# Substitutions in a minibinder against a HicB-like antitoxin protein

The target was the HicB-like antitoxin of toxin-antitoxin system domain-containing protein from Lentilactobacillus.

Target sequence: MVKENARKLTYPIILHHEEIGYSVEIPDIDGAWTRGITKEEALNKAKNIIGTALIDQSKCPKPTPLKDIILSSNNGDAKTTVTVDMDYYQQLMSGKATRRKNA

Starting minibinder sequence: SKEIALRIAREGLERVERALARSGLSEARKLKLKLLALQAATDFVKSYGASEEDIARELGDFARKLAREIAAHIEEVRRRQ

Modelled complex:
């Protein structure tokens, strides 16, 4: 397939440290939400939510630049970007790939 | 603890529902995002030892409402064909 690895999308996310675990908000995708026990798990699940949510979209939301994301919490909330390999999720949806830890 | 995880998951799903209710996304898109949120909530609470019974008790209202919404959407799509 000619869509080698060019289809990688990068989105900002906000990582909230909660009473237990972490939650993730994705500003550019209304209603996208996930959680993880550790920061690493939450980031990996954020990639999965982005990939799964966007794979069947002909048009993906424009990423908000990370610098434009304003944190309003003093609980140690963090912002970062995650990069998603959309070719992997396309293969997963077609049945050509098994689920793996994030690409 | 399991009980804290279940409360957080339920509240998270309620937030997702409210965000999508005021969103201009298509119905199909909203349903997909709700399914993804339910899966994430379920996986999260299972990590803290929640049983299928716990999940049905605490998250079941969301899941049943979502199932009804999906059924209604499918019926609407068939009528437009």
């Amino acid at each position: 397939m000619v869509k080698e690895n060019a289809r990688k999308l990068t989105y900002p996310i906000i990582l909230h440290h909660e009473e237990i675990g972490y939650s993730v908000e994705i500003p550019d995708i209304d209603g996208a939400w996930t959680r993880g026990i550790t920061k690493e798990e939450a980031l990996n699940k954020a990639k999965n939510i982005i990939g799964t949510a966007l794979i069947d979209q002909s048009k993906c939301p424009k990423p908000t630049p990370l610098k434009d994301i304003i944190l309003s919490s003093n609980n140690g909330d963090a912002k970062t970007t995650v990069t998603v390999d959309m070719d992997y999720y396309q293969q997963l949806m077609s049945g050509k790939a098994t689920r793996r830890k994030n690409a | 603890s399991k009980e804290i995880a279940l409360r957080i998951a339920r509240e998270g799903l309620e937030r997702v529902e409210r965000a999508l209710a005021r969103s201009g996304l298509s119905e199909a898109r909203k349903l997909k995002l709700k399914l993804l949120a339910l899966q994430a909530a379920t996986d999260f609470v299972k990590s803290y030892g929640a049983s299928e019974e716990d999940i049905a008790r605490e998250l079941g209202d969301f899941a049943r409402k979502l199932a009804r919404e999906i059924a209604a959407h499918i019926e609407e799509v068939r009528r437009r064909q």

All structures described here were computed, and every binding outcome is a prediction from those models rather than a measurement.

## Step 1: A19K

For A19K, the predicted outcome was a gain of affinity over the starting design. Ala19, on the binder's first helix, had made no lasting contact with the target. The lysine reached across to form a salt bridge with target Glu25 and lay against target Asp30, while binder Ser23 lost its hydrogen bond and packing with that aspartate. A long, positively charged side chain suits such an acidic patch, and the new pairing apparently outweighed the loss. This variant became the incumbent.

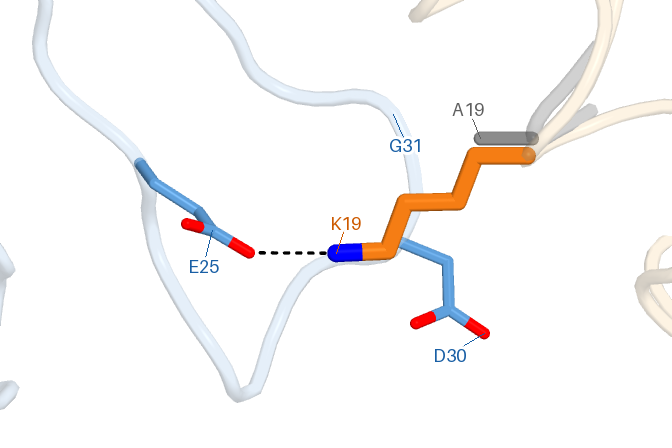
A19K is shown with target Glu25, Asp30 and Gly31, with the old side chain in gray, the new one in orange and the target's residues in blue. The close-ups each come from a single predicted structure, whose polar contacts are dashed; the text goes by what most predictions agree on, which may be fewer bonds.

## Step 2: I4V

The I4V variant, set against the incumbent, was predicted to bind about equally well. Valine at this first-helix position rested on target Glu19 and Ile20 just as isoleucine had, although farther along the helix binder Val16 lost touch with target Gly31. The extra carbon of isoleucine seemed to contribute little, and the incumbent stayed as it was.

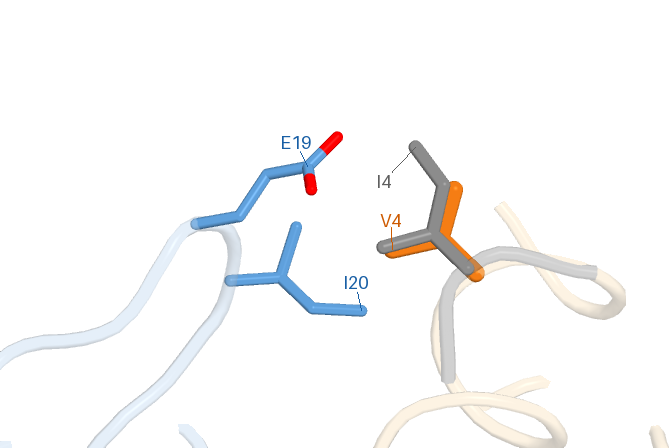
I4V is shown beside target Glu19 and Ile20.

## Step 3: Y48L

When Y48L was made in this binder, predicted binding went up sharply. Tyr48, on the binder's second helix, had lain against target Ile20 and Ile37, whereas the leucine kept only Ile37. Binder Val16, Phe44 and Ser47 also lost their respective contacts with target Gly31, Gly36 and Ile37.

A set of lost contacts does not explain so large a gain. Possibly a compact aliphatic side chain sat more comfortably beside the target's isoleucines than a bulky ring with a polar hydroxyl. Leu48 was carried forward with Lys19 in the new incumbent.

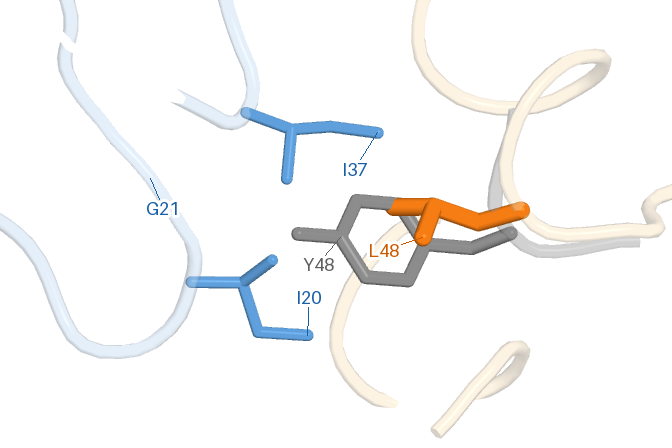
Y48L is shown with target Ile20, Gly21 and Ile37.

## Step 4: K19A

Upon K19A, the complex was predicted to form less readily. Returning this first-helix position to alanine removed the salt bridge to target Glu25 and the contact with target Asp30, and nothing replaced them. The result mirrored the first step and indicated that the lysine still mattered with binder Leu48 present. The incumbent kept Lys19.

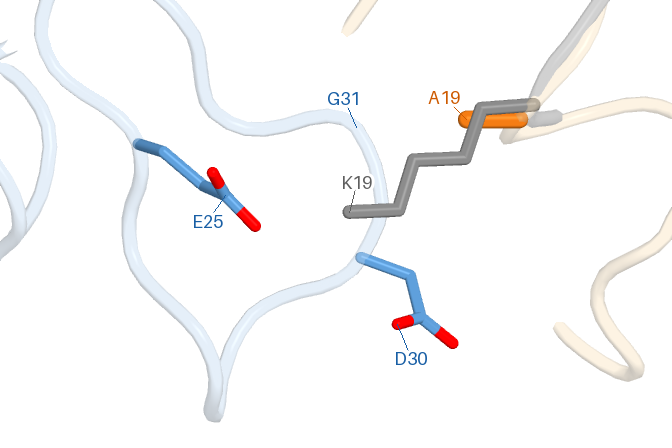
K19A is shown opposite target Glu25, Asp30 and Gly31.

## Step 5: S1V

Predicted affinity for the target after S1V was reduced. Ser1, in the loop at the binder's amino terminus, only grazed target Ile20, and valine did no more, so the contacts offered no explanation. Serine often caps the start of a helix, which valine does poorly, and the cost may have lain within the binder itself. The substitution was dropped.

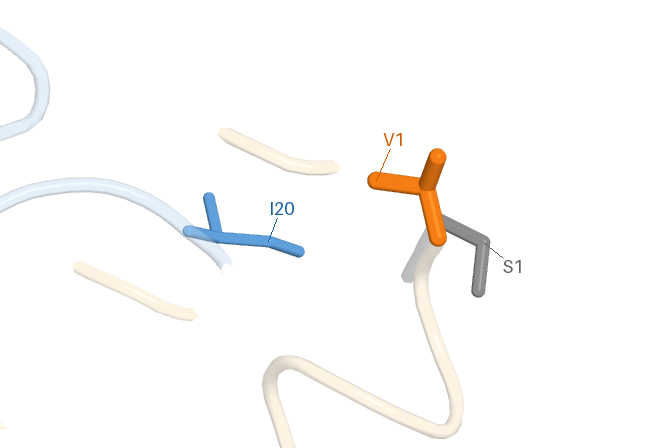
S1V is shown with target Ile20.

## Step 6: L20Q

Applied to the incumbent, L20Q was roughly neutral for computed binding. Leu20, on the binder's first helix, had rested on target Gly31. Glutamine preserved that contact and added a hydrogen bond to the backbone of target Asp30.

Elsewhere, binder Arg15 gained a salt bridge with target Glu25, binder Ile8 exchanged target Ile20 for Glu18, and binder Leu48 came away from target Ile37. The polar gains and nonpolar losses may have cancelled out. The incumbent retained Leu20.

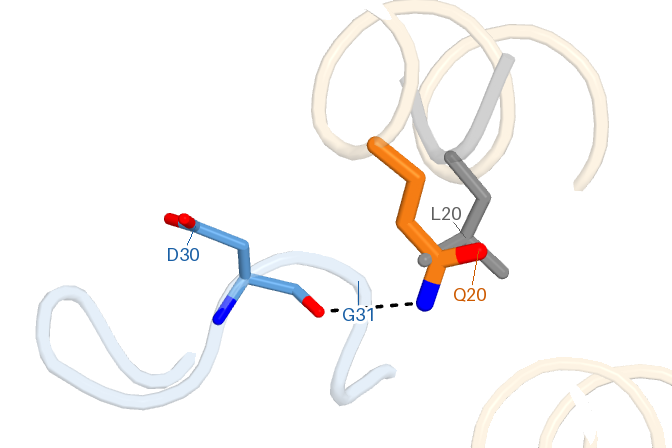
L20Q is shown next to target Asp30 and Gly31.

## Step 7: K19R

For K19R, the prediction was essentially no change in affinity. Where the binder's lysine had paired with target Glu25 and leaned on target Asp30, arginine formed its salt bridge with Asp30 instead. Taken with the alanine results, this suggested that the first helix benefited from a positive charge reaching the acidic patch, with either carboxylate serving as partner. Lys19 stayed in the incumbent.

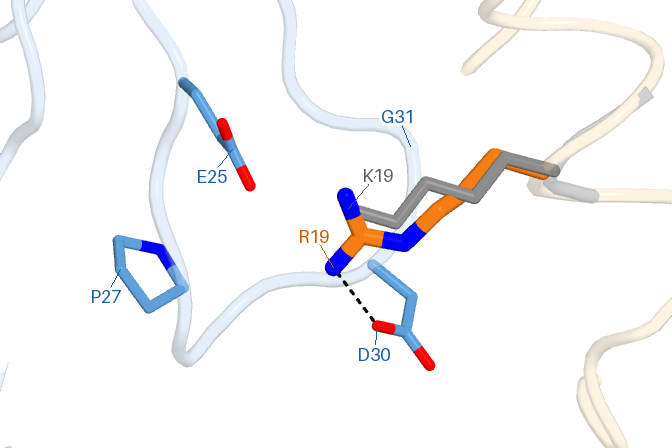
K19R is shown with target Glu25, Pro27, Asp30 and Gly31.

## Step 8: R7K

Set against the incumbent, the R7K variant was modelled as a roughly equivalent binder. Arg7, on the binder's first helix, had formed a salt bridge with target Glu19, while lysine found no persistent partner. Binder Val16 meanwhile picked up target Gly31. Either that contact compensated or the bridge was worth little, as is common when water competes for the charges. Arg7 was kept.

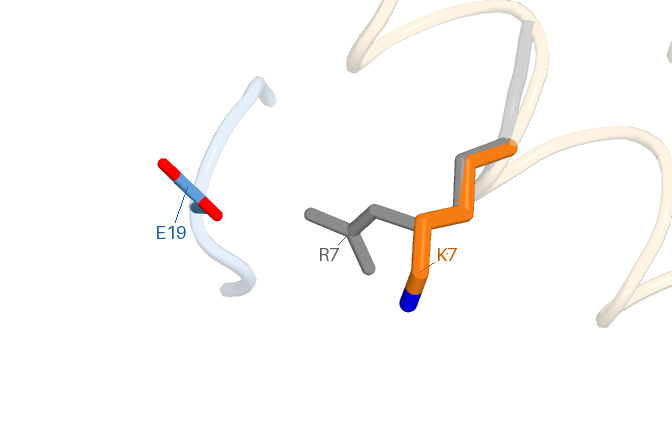
R7K is shown beside target Glu19.

## Step 9: A41Y

Upon A41Y, the complex was expected to form far less readily. Ala41, on the binder's second helix, had sat against target Trp33. With tyrosine there, the binder could not be placed reliably on the target, so no new contacts could be trusted. A plausible reading was that a large, rigid ring did not fit where a methyl group had met the indole. The incumbent was unchanged.

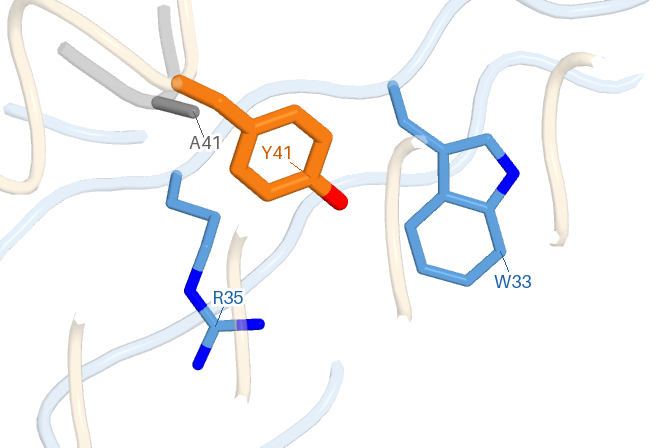
A41Y is shown with target Trp33 and Arg35.

## Step 10: I8W

Computed affinity after I8W was greatly reduced. Ile8, on the binder's first helix, had contacted target Ile20 and Arg35. Tryptophan kept both and spread onto target Glu18 and Glu19, but binder Ala40 lost its contact with target Trp33. The indole probably covered charged groups without giving them good partners, and its bulk may have disturbed the seating of the second helix. It was not carried forward.

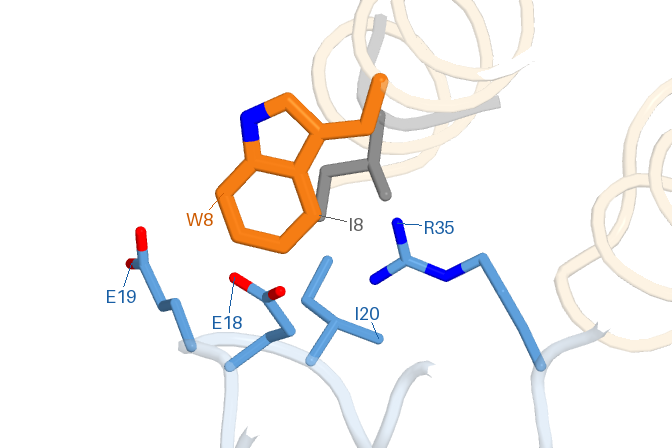
I8W is shown among target Glu18, Glu19, Ile20 and Arg35.

## Step 11: V16W

With V16W in the binder, predicted binding went down steeply. Val16, on the first helix, had lain against target Trp33. The tryptophan still touched that ring, and it also contacted target Gly31 and hydrogen-bonded to its backbone. Binder Ile8, Leu25 and Phe44 gained contacts with target Glu19, Asp30 and Gly36, respectively.

Against this, binder Ala40 and Ala41 both parted from target Trp33, and binder Ile8 from target Arg35. The large side chain seemed to act as a wedge, trading a close fit around Trp33 for scattered contacts elsewhere. The incumbent kept Val16.

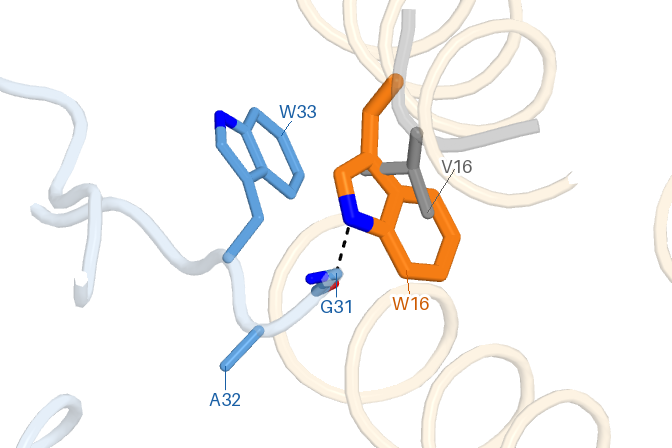
V16W is shown with target Gly31, Ala32 and Trp33.

## Step 12: A41D

Applied to the incumbent, A41D was predicted to be about neutral for binding. The aspartate gave up the alanine's contact with target Trp33 and instead lay against target Arg35, forming a salt bridge. Binder Ile8 gained a backbone hydrogen bond with that arginine but no longer nestled against it or target Ile20. Binder Arg15 came close to the like charge of target Arg35, and binder Ala40 left target Trp33.

The salt bridge may have paid for these disturbances, which would explain why a small acid was tolerated where tyrosine was not. The incumbent retained Ala41.

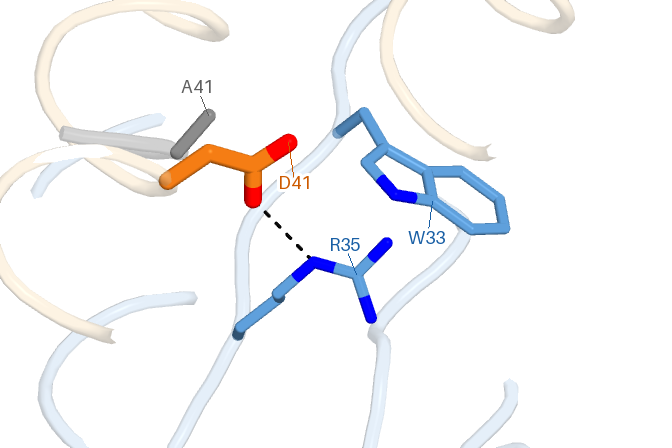
A41D is shown beside target Trp33 and Arg35.

## Step 13: A40Q

For A40Q, the predicted outcome was a loss of affinity. Ala40, on the binder's second helix, had fitted against target Trp33 and Thr34. Glutamine kept both, hydrogen-bonded to Thr34 and reached target Ile49, and binder Val16 gained target Gly31. However, binder Leu36 lost target Ile49 and binder Ile8 lost target Ile20. The longer, polar side chain appeared to displace nonpolar packing worth more than its hydrogen bond, and it was set aside.

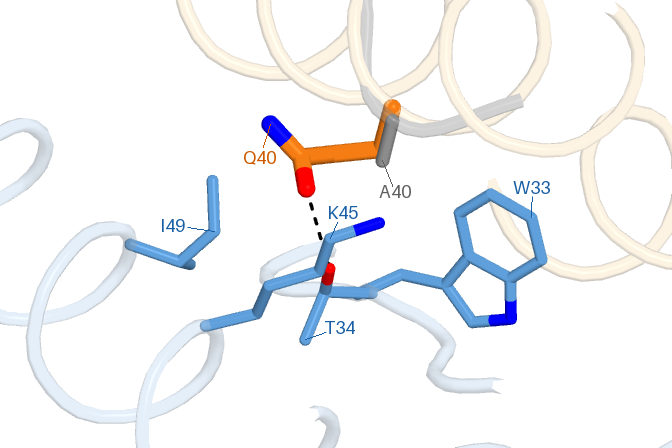
A40Q is shown with target Trp33, Thr34, Lys45 and Ile49.

## Step 14: K32I

The K32I variant was predicted to be a far weaker binder than the incumbent. Lys32, on the binder's second helix, had hydrogen-bonded to the backbone of target Thr52, lain along target Ala53 and Asp56, and formed a salt bridge with that aspartate. Isoleucine merely brushed Ala53. Binder Leu36 also lost target Ala53, and binder Ala40 lost target Trp33.

Lacking both the reach and the charge of lysine, isoleucine probably left this end of the helix without its anchor. Lys32 remained in the incumbent.

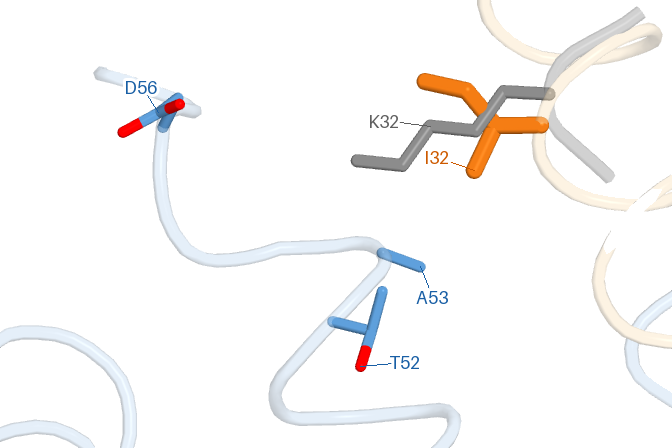
K32I is shown opposite target Thr52, Ala53 and Asp56.

## Step 15: I8E

When I8E was made in the binder's first helix, predicted binding rose substantially. Isoleucine had simply rested against target Ile20 and Arg35. Glutamate formed a salt bridge with Arg35, hydrogen-bonded to the backbone of target Glu19 and Ile20, and lay against Glu19. Binder Ala5 and Val16 gained contacts with target Ile20 and Gly31, respectively, and binder Arg29 paired with target Asp56, while binder Leu36 lost target Ile49.

The new carboxylate sat near the like charges of target Glu18 and Glu19, which might have argued against it. But backbone amides in a loop, with an arginine alongside, make a good site for an anion, and these interactions apparently outweighed the repulsion. Neither isoleucine nor tryptophan could have accepted such hydrogen bonds through its side chain. This variant became the incumbent.

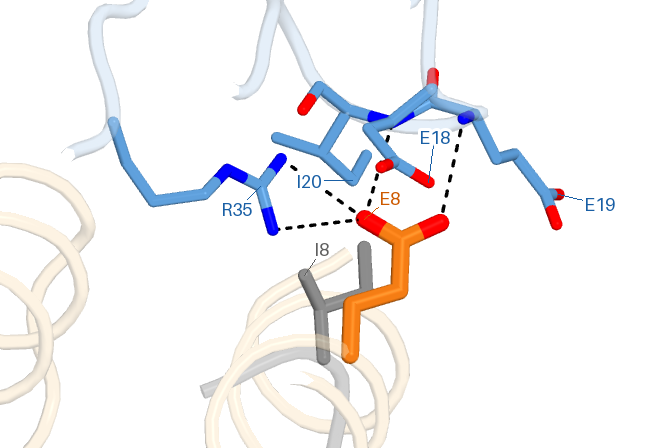
I8E is shown among target Glu18, Glu19, Ile20 and Arg35.

## Step 16: L25I

Upon L25I, the complex was predicted to form about as readily as before. In the loop between the binder's first and second helices, leucine and isoleucine alike only skimmed target Asp30. Binder Leu20 and Ser23 gained a contact and a hydrogen bond, respectively, with that aspartate, and binder Arg15 paired with target Glu18. Binder Ala5 lost target Ile20, and binder Phe44 lost target Gly36. These shifts seemed to balance, and the incumbent stood.

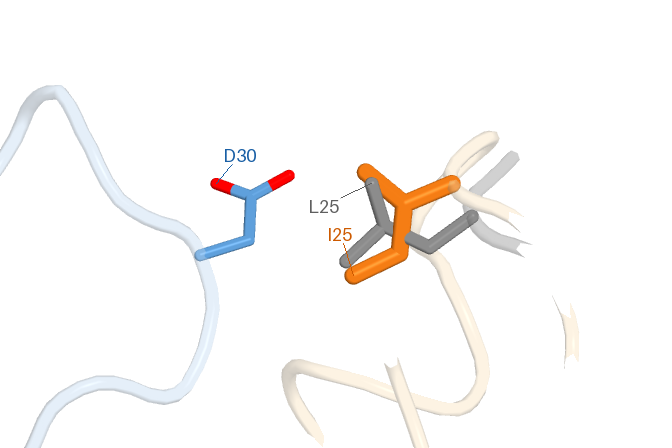
L25I is shown with target Asp30.

## The I8E/A19K/Y48L design

The best-ranked design of the series carried I8E/A19K/Y48L. It was predicted to bind far better than the starting design, and its interface was modelled with confidence.

Final sequence: SKEIALREAREGLERVERKLARSGLSEARKLKLKLLALQAATDFVKSLGASEEDIARELGDFARKLAREIAAHIEEVRRRQ

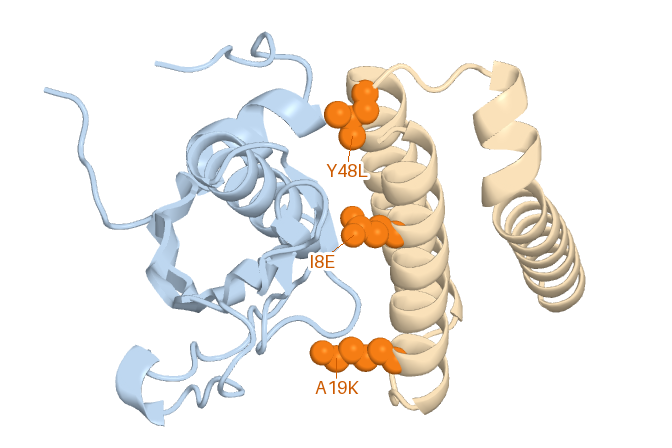
The whole final complex is shown with the target in pale blue, the binder in pale orange and the side chains of I8E/A19K/Y48L as orange spheres.

## What this target wants from a binder

The predictions favored well-placed charges around a closely fitted nonpolar center. Binder position 8 did best with glutamate, which engaged target Arg35 and the backbone of target Glu19 and Ile20. Position 19 called for lysine or arginine facing target Glu25 and Asp30, and position 32 for a lysine reaching target Thr52 and Asp56.

Around target Trp33, the models favored compact side chains, namely binder Val16, Ala40 and Ala41, with aspartate tolerated at 41. Near target Ile20 and Ile37, they much preferred leucine to tyrosine at binder position 48. Binder Arg29, Leu36 and Phe44 also lined the interface but were never varied, while the substitutions tried at positions 4, 7, 20 and 25 made little predicted difference.

The predictions argued against large aromatic residues at binder positions 8, 16 and 41, glutamine at 40, valine at 1, and removal of the positive charge at 19 or 32. Extra contacts alone were a poor guide to predicted affinity, which seemed to depend more on whether a side chain matched the space and the polar groups it faced.